# Mutating a minibinder against a DUF2489 domain-containing protein

The target was a DUF2489 domain-containing protein from Pseudomonadota, or possibly one domain of it.

Target sequence: MTEPHWTTYLAALLTPTIAVFGASIAYHQWRTAQNKLKLDLFERRLSIYEAARDYLASVLTSGKTSQEAELKFLSGTRGAKWLFDDAIVQYLDNVLWHKICELGCIQSELEGLPAGEERSRNVHASADIRKWMVEQTSVLDKKFSPYLSLRH

Starting minibinder: MEIIEKILEKLIKEAKKRIAELFKELDEVEASGDEEKRMELAKKILAATRVIFRLKRLLERVKRRRGEIKRKIRRIFF

The predicted pose of the binder on its target:
Amino acid sequence: MTEPHWTTYLAALLTPTIAVFGASIAYHQWRTAQNKLKLDLFERRLSIYEAARDYLASVLTSGKTSQEAELKFLSGTRGAKWLFDDAIVQYLDNVLWHKICELGCIQSELEGLPAGEERSRNVHASADIRKWMVEQTSVLDKKFSPYLSLRH
Amino acid sequence: MEIIEKILEKLIKEAKKRIAELFKELDEVEASGDEEKRMELAKKILAATRVIFRLKRLLERVKRRRGEIKRKIRRIFF
Repeated sequence: MTEPHWTTYLAALLTPTIAVFGASIAYHQWRTAQNKLKLDLFERRLSIYEAARDYLASVLTSGKTSQEAELKFLSGTRGAKWLFDDAIVQYLDNVLWHKICELGCIQSELEGLPAGEERSRNVHASADIRKWMVEQTSVLDKKFSPYLSLRH
Repeated sequence: MEIIEKILEKLIKEAKKRIAELFKELDEVEASGDEEKRMELAKKILAATRVIFRLKRLLERVKRRRGEIKRKIRRIFF
């Protein structure tokens, strides 16, 4: 054996030093991945909330609904079943969606109705739905708050 | 009268079945990521849902007119 002993000691110190750095790097990578998963879930949930909020805002601002807004709502909220409980999914897919479609139907009928009792009925029905939609901005915030921490 | 109401009720029922099938197709297409098919199905769902509401509103008008006719007949003959 003609090899110097100090090279053996140097190699022995290098190995545990590299292992400590490797473990530290692995721990930080694991923590970063966990934080990314939490952020990704939040962003996906926020996207669903924004799709519903944006529809309501478009109706409240313009006073009417459009096929473009309705399709954006349907497309933007389909992922909710993977991200929220059944109560929110049922609200979006049935309660809100049906009001959206009902408003669109009434709005289309008004385009063809002359002044009269039937037109007046449709004008009041449209106004009632839009008033209900004003109230839904608060309902939306309340329903989504537990998932998004929207409180101040 | 009653025949028209039964026809409308049957059409509404069939349209609801079609919508359920369309939502199933949309969910399958969302998994594949085909944006064109996704948009086409969304348009079909919107159109079908609007048809259901149009039929429901027509049914309500038919039922209202029947009730008016029955009340007029009762007033004249009784």

All structures and effects on binding described here were computed, not measured.

## R38→K

For R38→K, in the binder's second helix, predicted affinity stayed flat. The arginine had only grazed target S75, and the lysine found no stable partner. With so little contact in the starting design, there was probably little to lose. The starting design remained the baseline.

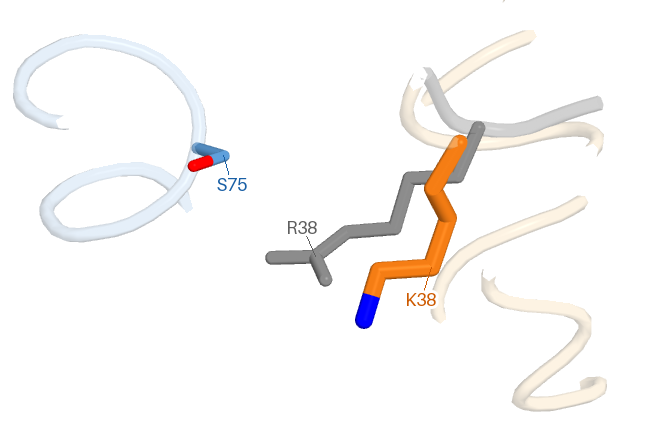
R38→K near target S75, with the old side chain in gray, the new one in orange and the target in blue. Throughout, dashed lines are the polar contacts of just the one model drawn; the discussion ignores those that don't recur across predictions.

## D27→E

Binding after D27→E, in the first helix, was predicted to be about the same. The aspartate had formed salt bridges with target R78 and K81. The longer glutamate kept only K81, while binder E30 took over R78. The acids appeared to share the same job, and the baseline kept D27.

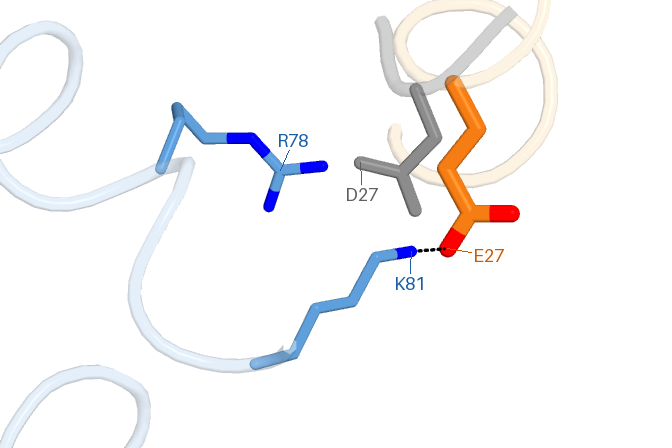
D27→E with target R78 and K81.

## T49→I

In terms of predicted binding, T49→I was a step backward from the baseline. The threonine, in the second helix, had rested against target C101. The isoleucine candidate could not be placed reliably on the target, so its contacts offered no explanation. Extra bulk or the missing hydroxyl may have been responsible. T49 stayed.

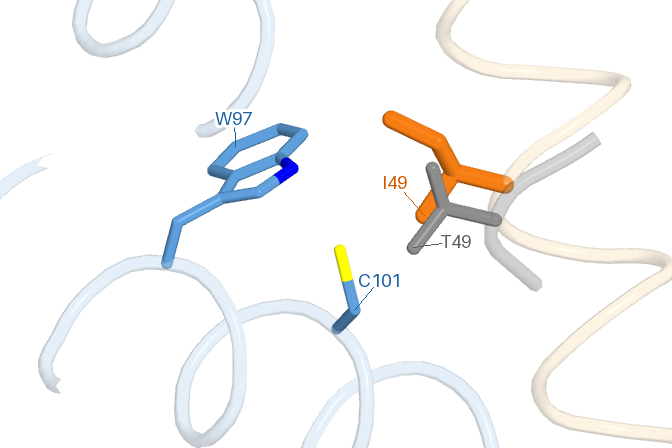
T49→I with target W97 and C101.

## A42→L

With A42→L, predicted affinity went up sharply. The small alanine in the second helix had only brushed target L71, L74 and S75, whereas leucine packed against L74, S75 and R78. It probably filled an underused space with nonpolar surface.

Elsewhere, binder E30 gained a salt bridge to target R78, while binder F23 lost its packing against target L74 and binder F53 lost its contact with target C105. This candidate became the baseline.

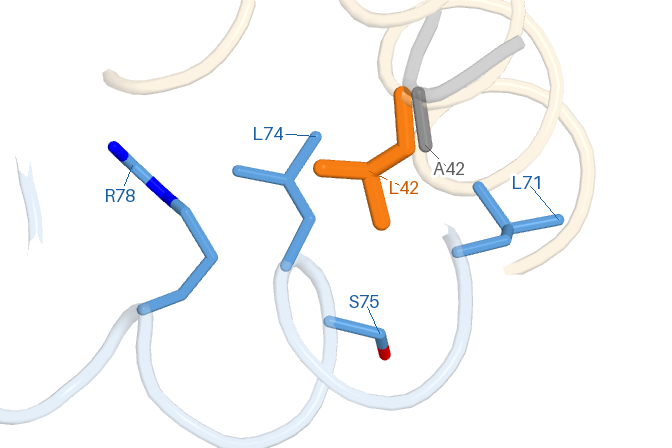
A42→L with target L71, L74, S75 and R78.

## R61→E

Binding after R61→E was predicted to be essentially unchanged. In the new baseline, this arginine, late in the second helix, formed salt bridges with target E109 and E118. Glutamate paired with target R121 instead. This patch offered partners for either charge, which may explain why it tolerated the reversal. R61 was retained.

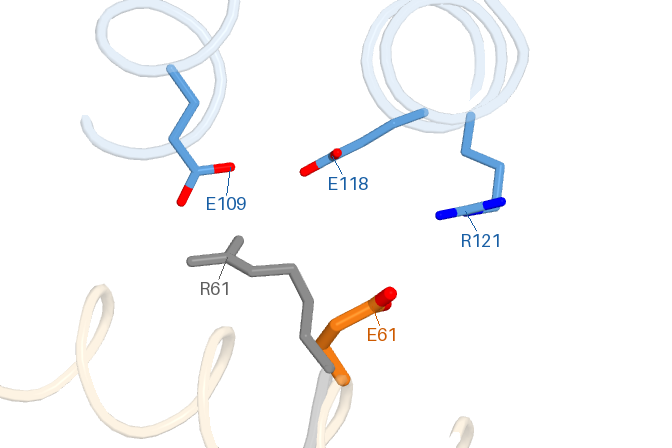
R61→E with target E109, E118 and R121.

## R61→P

R61→P was neither a gain nor a loss in predicted binding. Proline gave up the salt bridges to target E109 and E118 without replacing them, and binder R64 stopped packing against target R121. Since proline also tends to disrupt helices, the tie suggested that this stretch contributed little. The baseline stood.

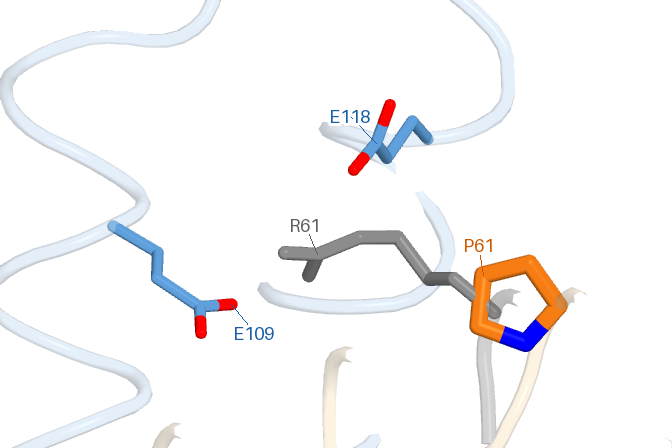
R61→P with target E109 and E118.

## R57→K

For R57→K, one helical turn earlier, predicted affinity went down. Lysine preserved the salt bridge to target E109 and the hydrogen bond to target N122, but lost the arginine's packing against target I106 and E109. Charge alone was apparently not enough, and arginine's longer reach and broad, flat tip may have mattered. R57 stayed.

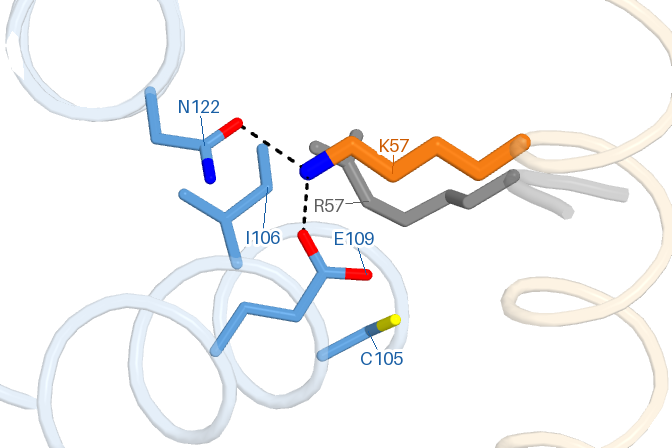
R57→K with target C105, I106, E109 and N122.

## E30→T

Binding after E30→T, in the first helix, was expected to be about the same. The glutamate's salt bridge to target R78 disappeared, as did the one from binder D27 to R78, and threonine made no lasting contact. These charge pairs seemed dispensable, perhaps because water competes for them. The mutation was not adopted.

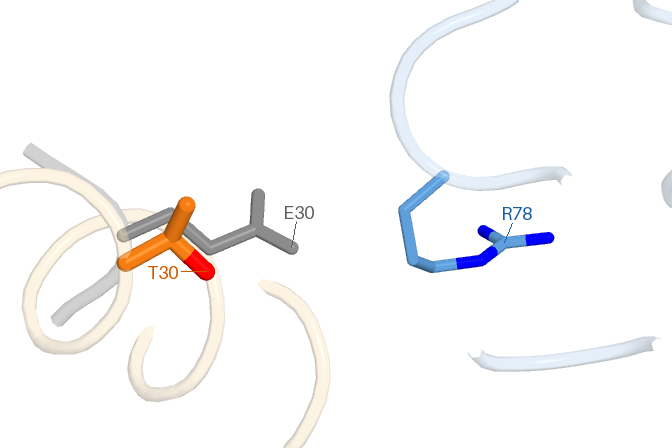
E30→T with target R78.

## R61→I

In terms of predicted binding, R61→I was level with the baseline. Isoleucine merely skimmed target E118, where arginine had bridged to both E109 and E118. Acidic, helix-breaking and hydrophobic replacements had now all been tolerated, reinforcing the inference that these salt bridges added little. The baseline kept its arginine.

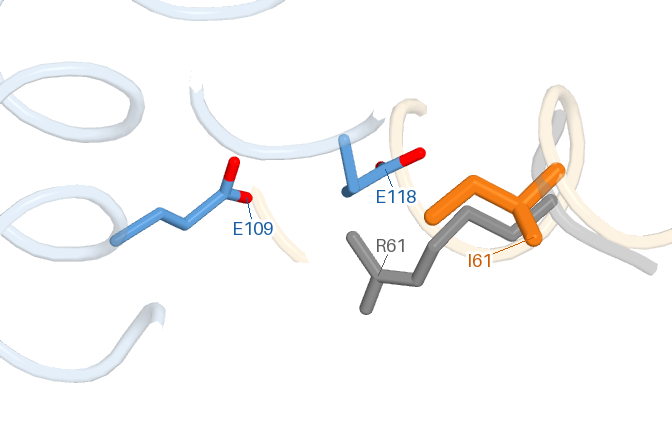
R61→I with target E109 and E118.

## R38→S

With R38→S, predicted affinity fell. In the baseline carrying L42, R38 hydrogen-bonded to target S75, including its backbone, and serine was probably too short to do the same. The earlier, neutral lysine mutation had been made before those bonds appeared, a reminder that a position's value can depend on its neighbors. R38 was kept.

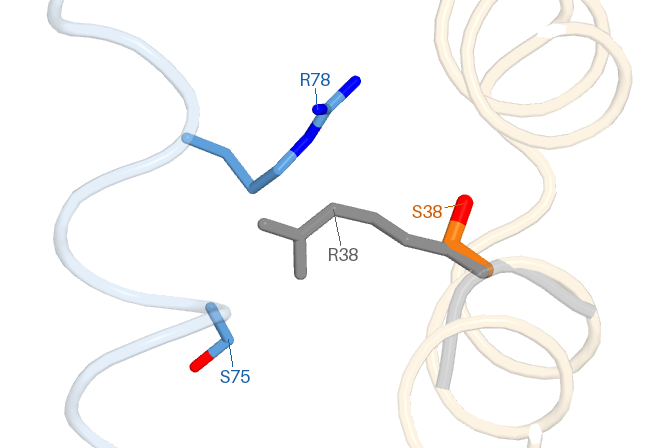
R38→S with target S75 and R78.

## E30→Y

Binding after E30→Y was predicted to be weaker. Tyrosine traded the salt bridge with target R78 for packing against target W82, and binder D27 also lost its bridge to R78. Threonine had shed the same bridges without penalty, so the bulky ring may have been the problem, despite its new contact. The candidate was discarded.

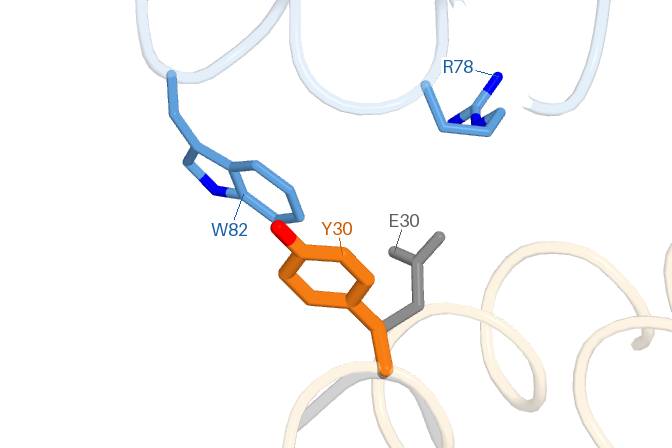
E30→Y with target R78 and W82.

## F23→Q

F23→Q, in the first helix, neither helped nor hurt predicted binding. The phenylalanine had lain against target R78, which glutamine only just reached. With binder L42 also packing against R78, the ring may have been partly redundant. The baseline retained F23.

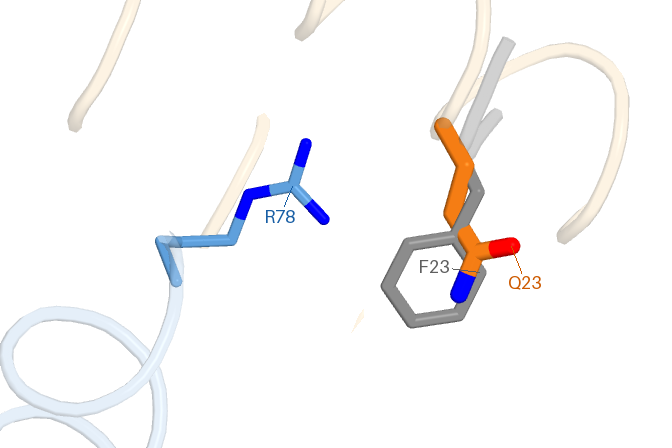
F23→Q with target R78.

## A47→Q

For A47→Q, in the second helix, predicted affinity held steady. Alanine had made no persistent contact, and glutamine added a hydrogen bond to target Q67. However, neighboring binder L46 lost its packing against target L71. The two changes may have cancelled, or both may have been minor. A47 remained.

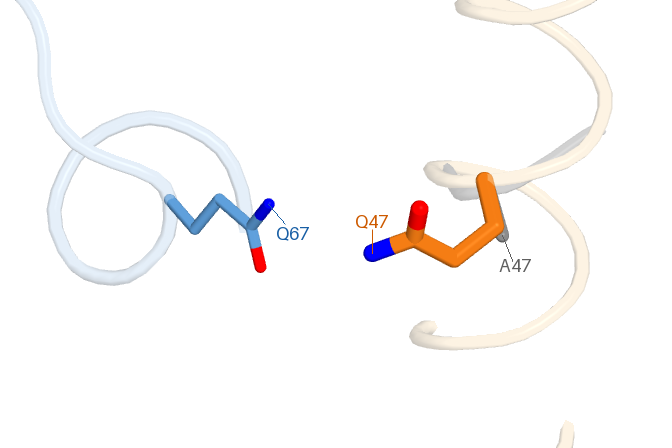
A47→Q with target Q67.

## R38→Y

Binding after R38→Y was computed to be weaker. Tyrosine made only glancing contact with target S75 and R78 in place of the hydrogen bonds to S75, and binder L42 no longer packed against R78. A small and a large replacement had both lost those bonds and fared worse, suggesting that they mattered in this baseline. R38 again stayed.

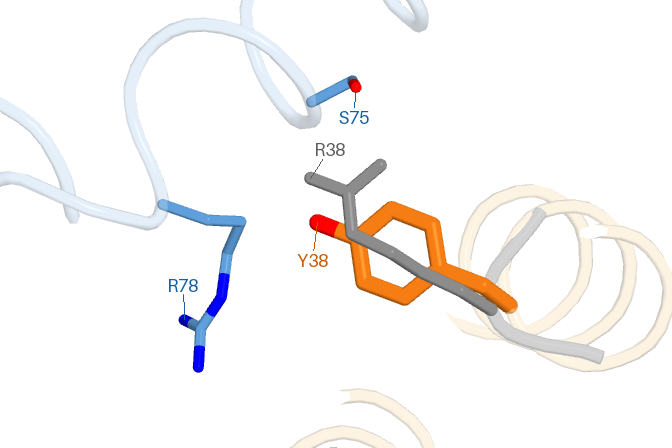
R38→Y with target S75 and R78.

## F53→G

In terms of predicted binding, F53→G, midway along the second helix, matched the baseline. Phenylalanine had packed against target H98, C101 and E102, whereas glycine scarcely reached target C105.

Other contacts appeared: binder F23 against target L74, a salt bridge from binder E30 to target K81, and a hydrogen bond from binder T49 to target W97. These may have compensated, or the nonpolar ring may have gained little from its partly polar surroundings. Glycine was not carried forward.

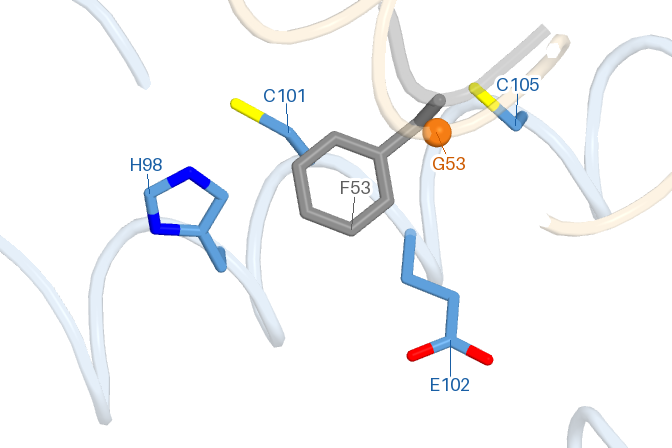
F53→G with target H98, C101, E102 and C105.

## F53→H

With F53→H, predicted affinity rose. Histidine kept the packing against target H98, C101 and E102, extended it to C105, and hydrogen-bonded to H98, including its backbone. Binder T49 again gained a hydrogen bond to target W97, but that bond had also accompanied glycine without a net benefit. The likelier explanation was a ring that could both pack and satisfy polar groups. This candidate became the baseline, carrying L42 and H53.

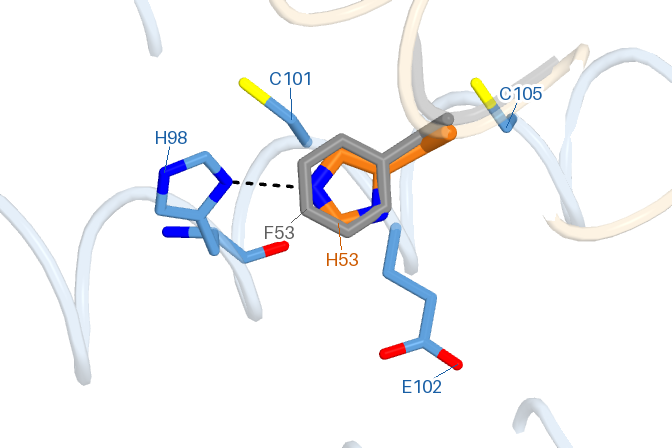
F53→H with target H98, C101, E102 and C105.

## V62→A

Binding after V62→A was predicted to be much the same. Neither side chain, late in the second helix, made steady contact with the target, so trimming it probably left the interface undisturbed. The baseline kept V62.

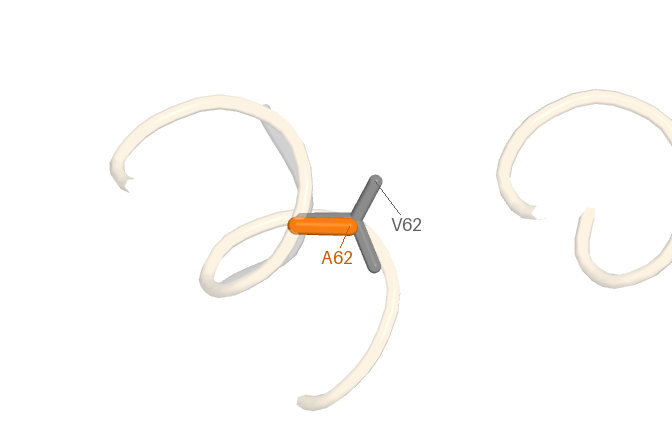
V62→A, with no target residue close enough to be drawn.

## E21→Q

E21→Q brought neither a gain nor a loss in predicted binding. This first-helix position did not engage the target as either glutamate or glutamine, and removing its charge had no evident effect. The mutation was set aside.

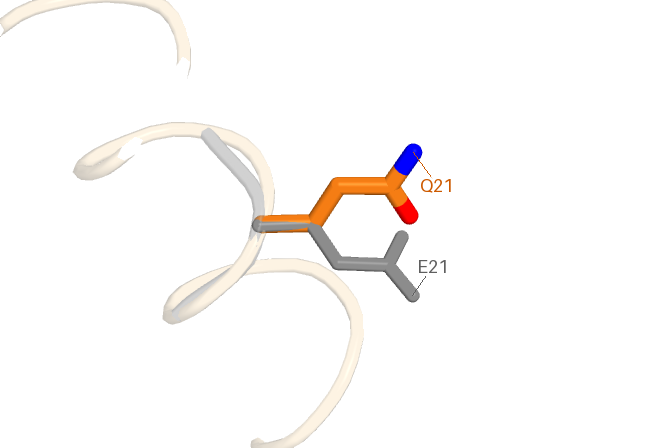
E21→Q, with no target residue close enough to be drawn.

## I52→Y

For I52→Y, in the second helix, predicted affinity went up. Isoleucine had made no sustained contact, but the longer tyrosine packed against target H98, the residue already engaged by binder H53. Binder I45 also gained packing against target W97. The ring probably widened the contact surface around this patch, and the candidate became the baseline.

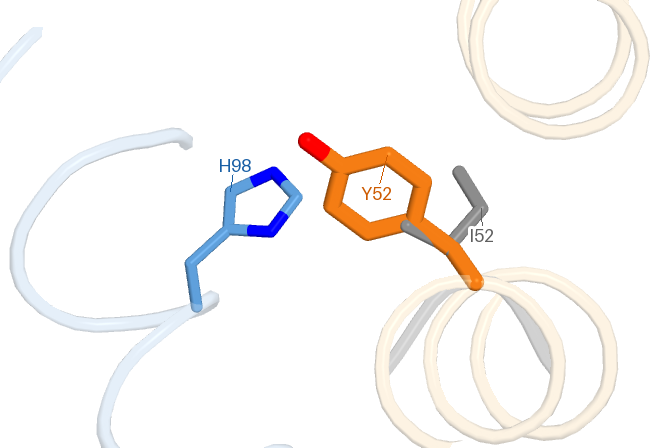
I52→Y with target H98.

## The final design

The best design combined A42→L, F53→H and I52→Y. It was predicted to bind far better than the starting minibinder, with a confidently modelled interface.

Final sequence: MEIIEKILEKLIKEAKKRIAELFKELDEVEASGDEEKRMELLKKILAATRVYHRLKRLLERVKRRRGEIKRKIRRIFF

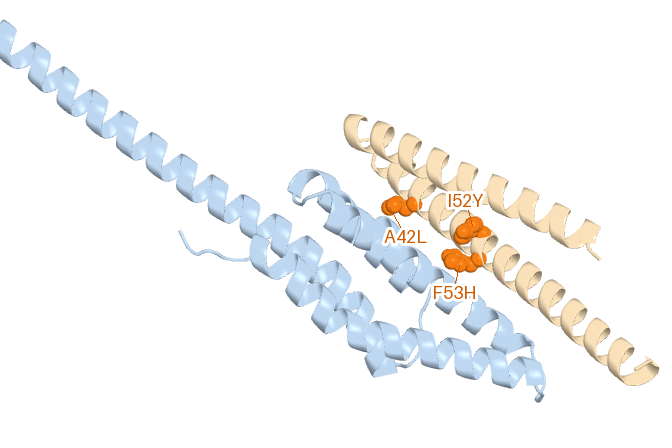
The final complex, with the target in pale blue, the binder in pale orange and the side chains that differ from the start as orange spheres.

## What this target wants from a binder

The predictions favored close packing along the binder's second helix. The largest gain came from leucine at binder position 42, against target L74 and S75. Around target H98, they favored a hydrogen-bonding ring, histidine, at position 53 and an outreaching aromatic, tyrosine, at 52. Between these sites, binder I45 and L46 supplied nonpolar contact with target L71, L74 and W97, and binder R50 paired with target E70, although none of these three was mutated.

The predictions also favored keeping binder T49 beside target W97 and C101, R57 against target I106, E109 and N122, and, with L42 present, R38 for its hydrogen bonds to target S75. The substitutions to avoid were isoleucine at 49, lysine at 57, serine or tyrosine at 38, and tyrosine at 30.

Rearranging the salt bridges at binder positions 27 and 61 brought no predicted gain, nor did the mutations at 21, 23, 47 and 62. Overall, the predictions favored side chains that filled space against the target's helices and matched the local polarity.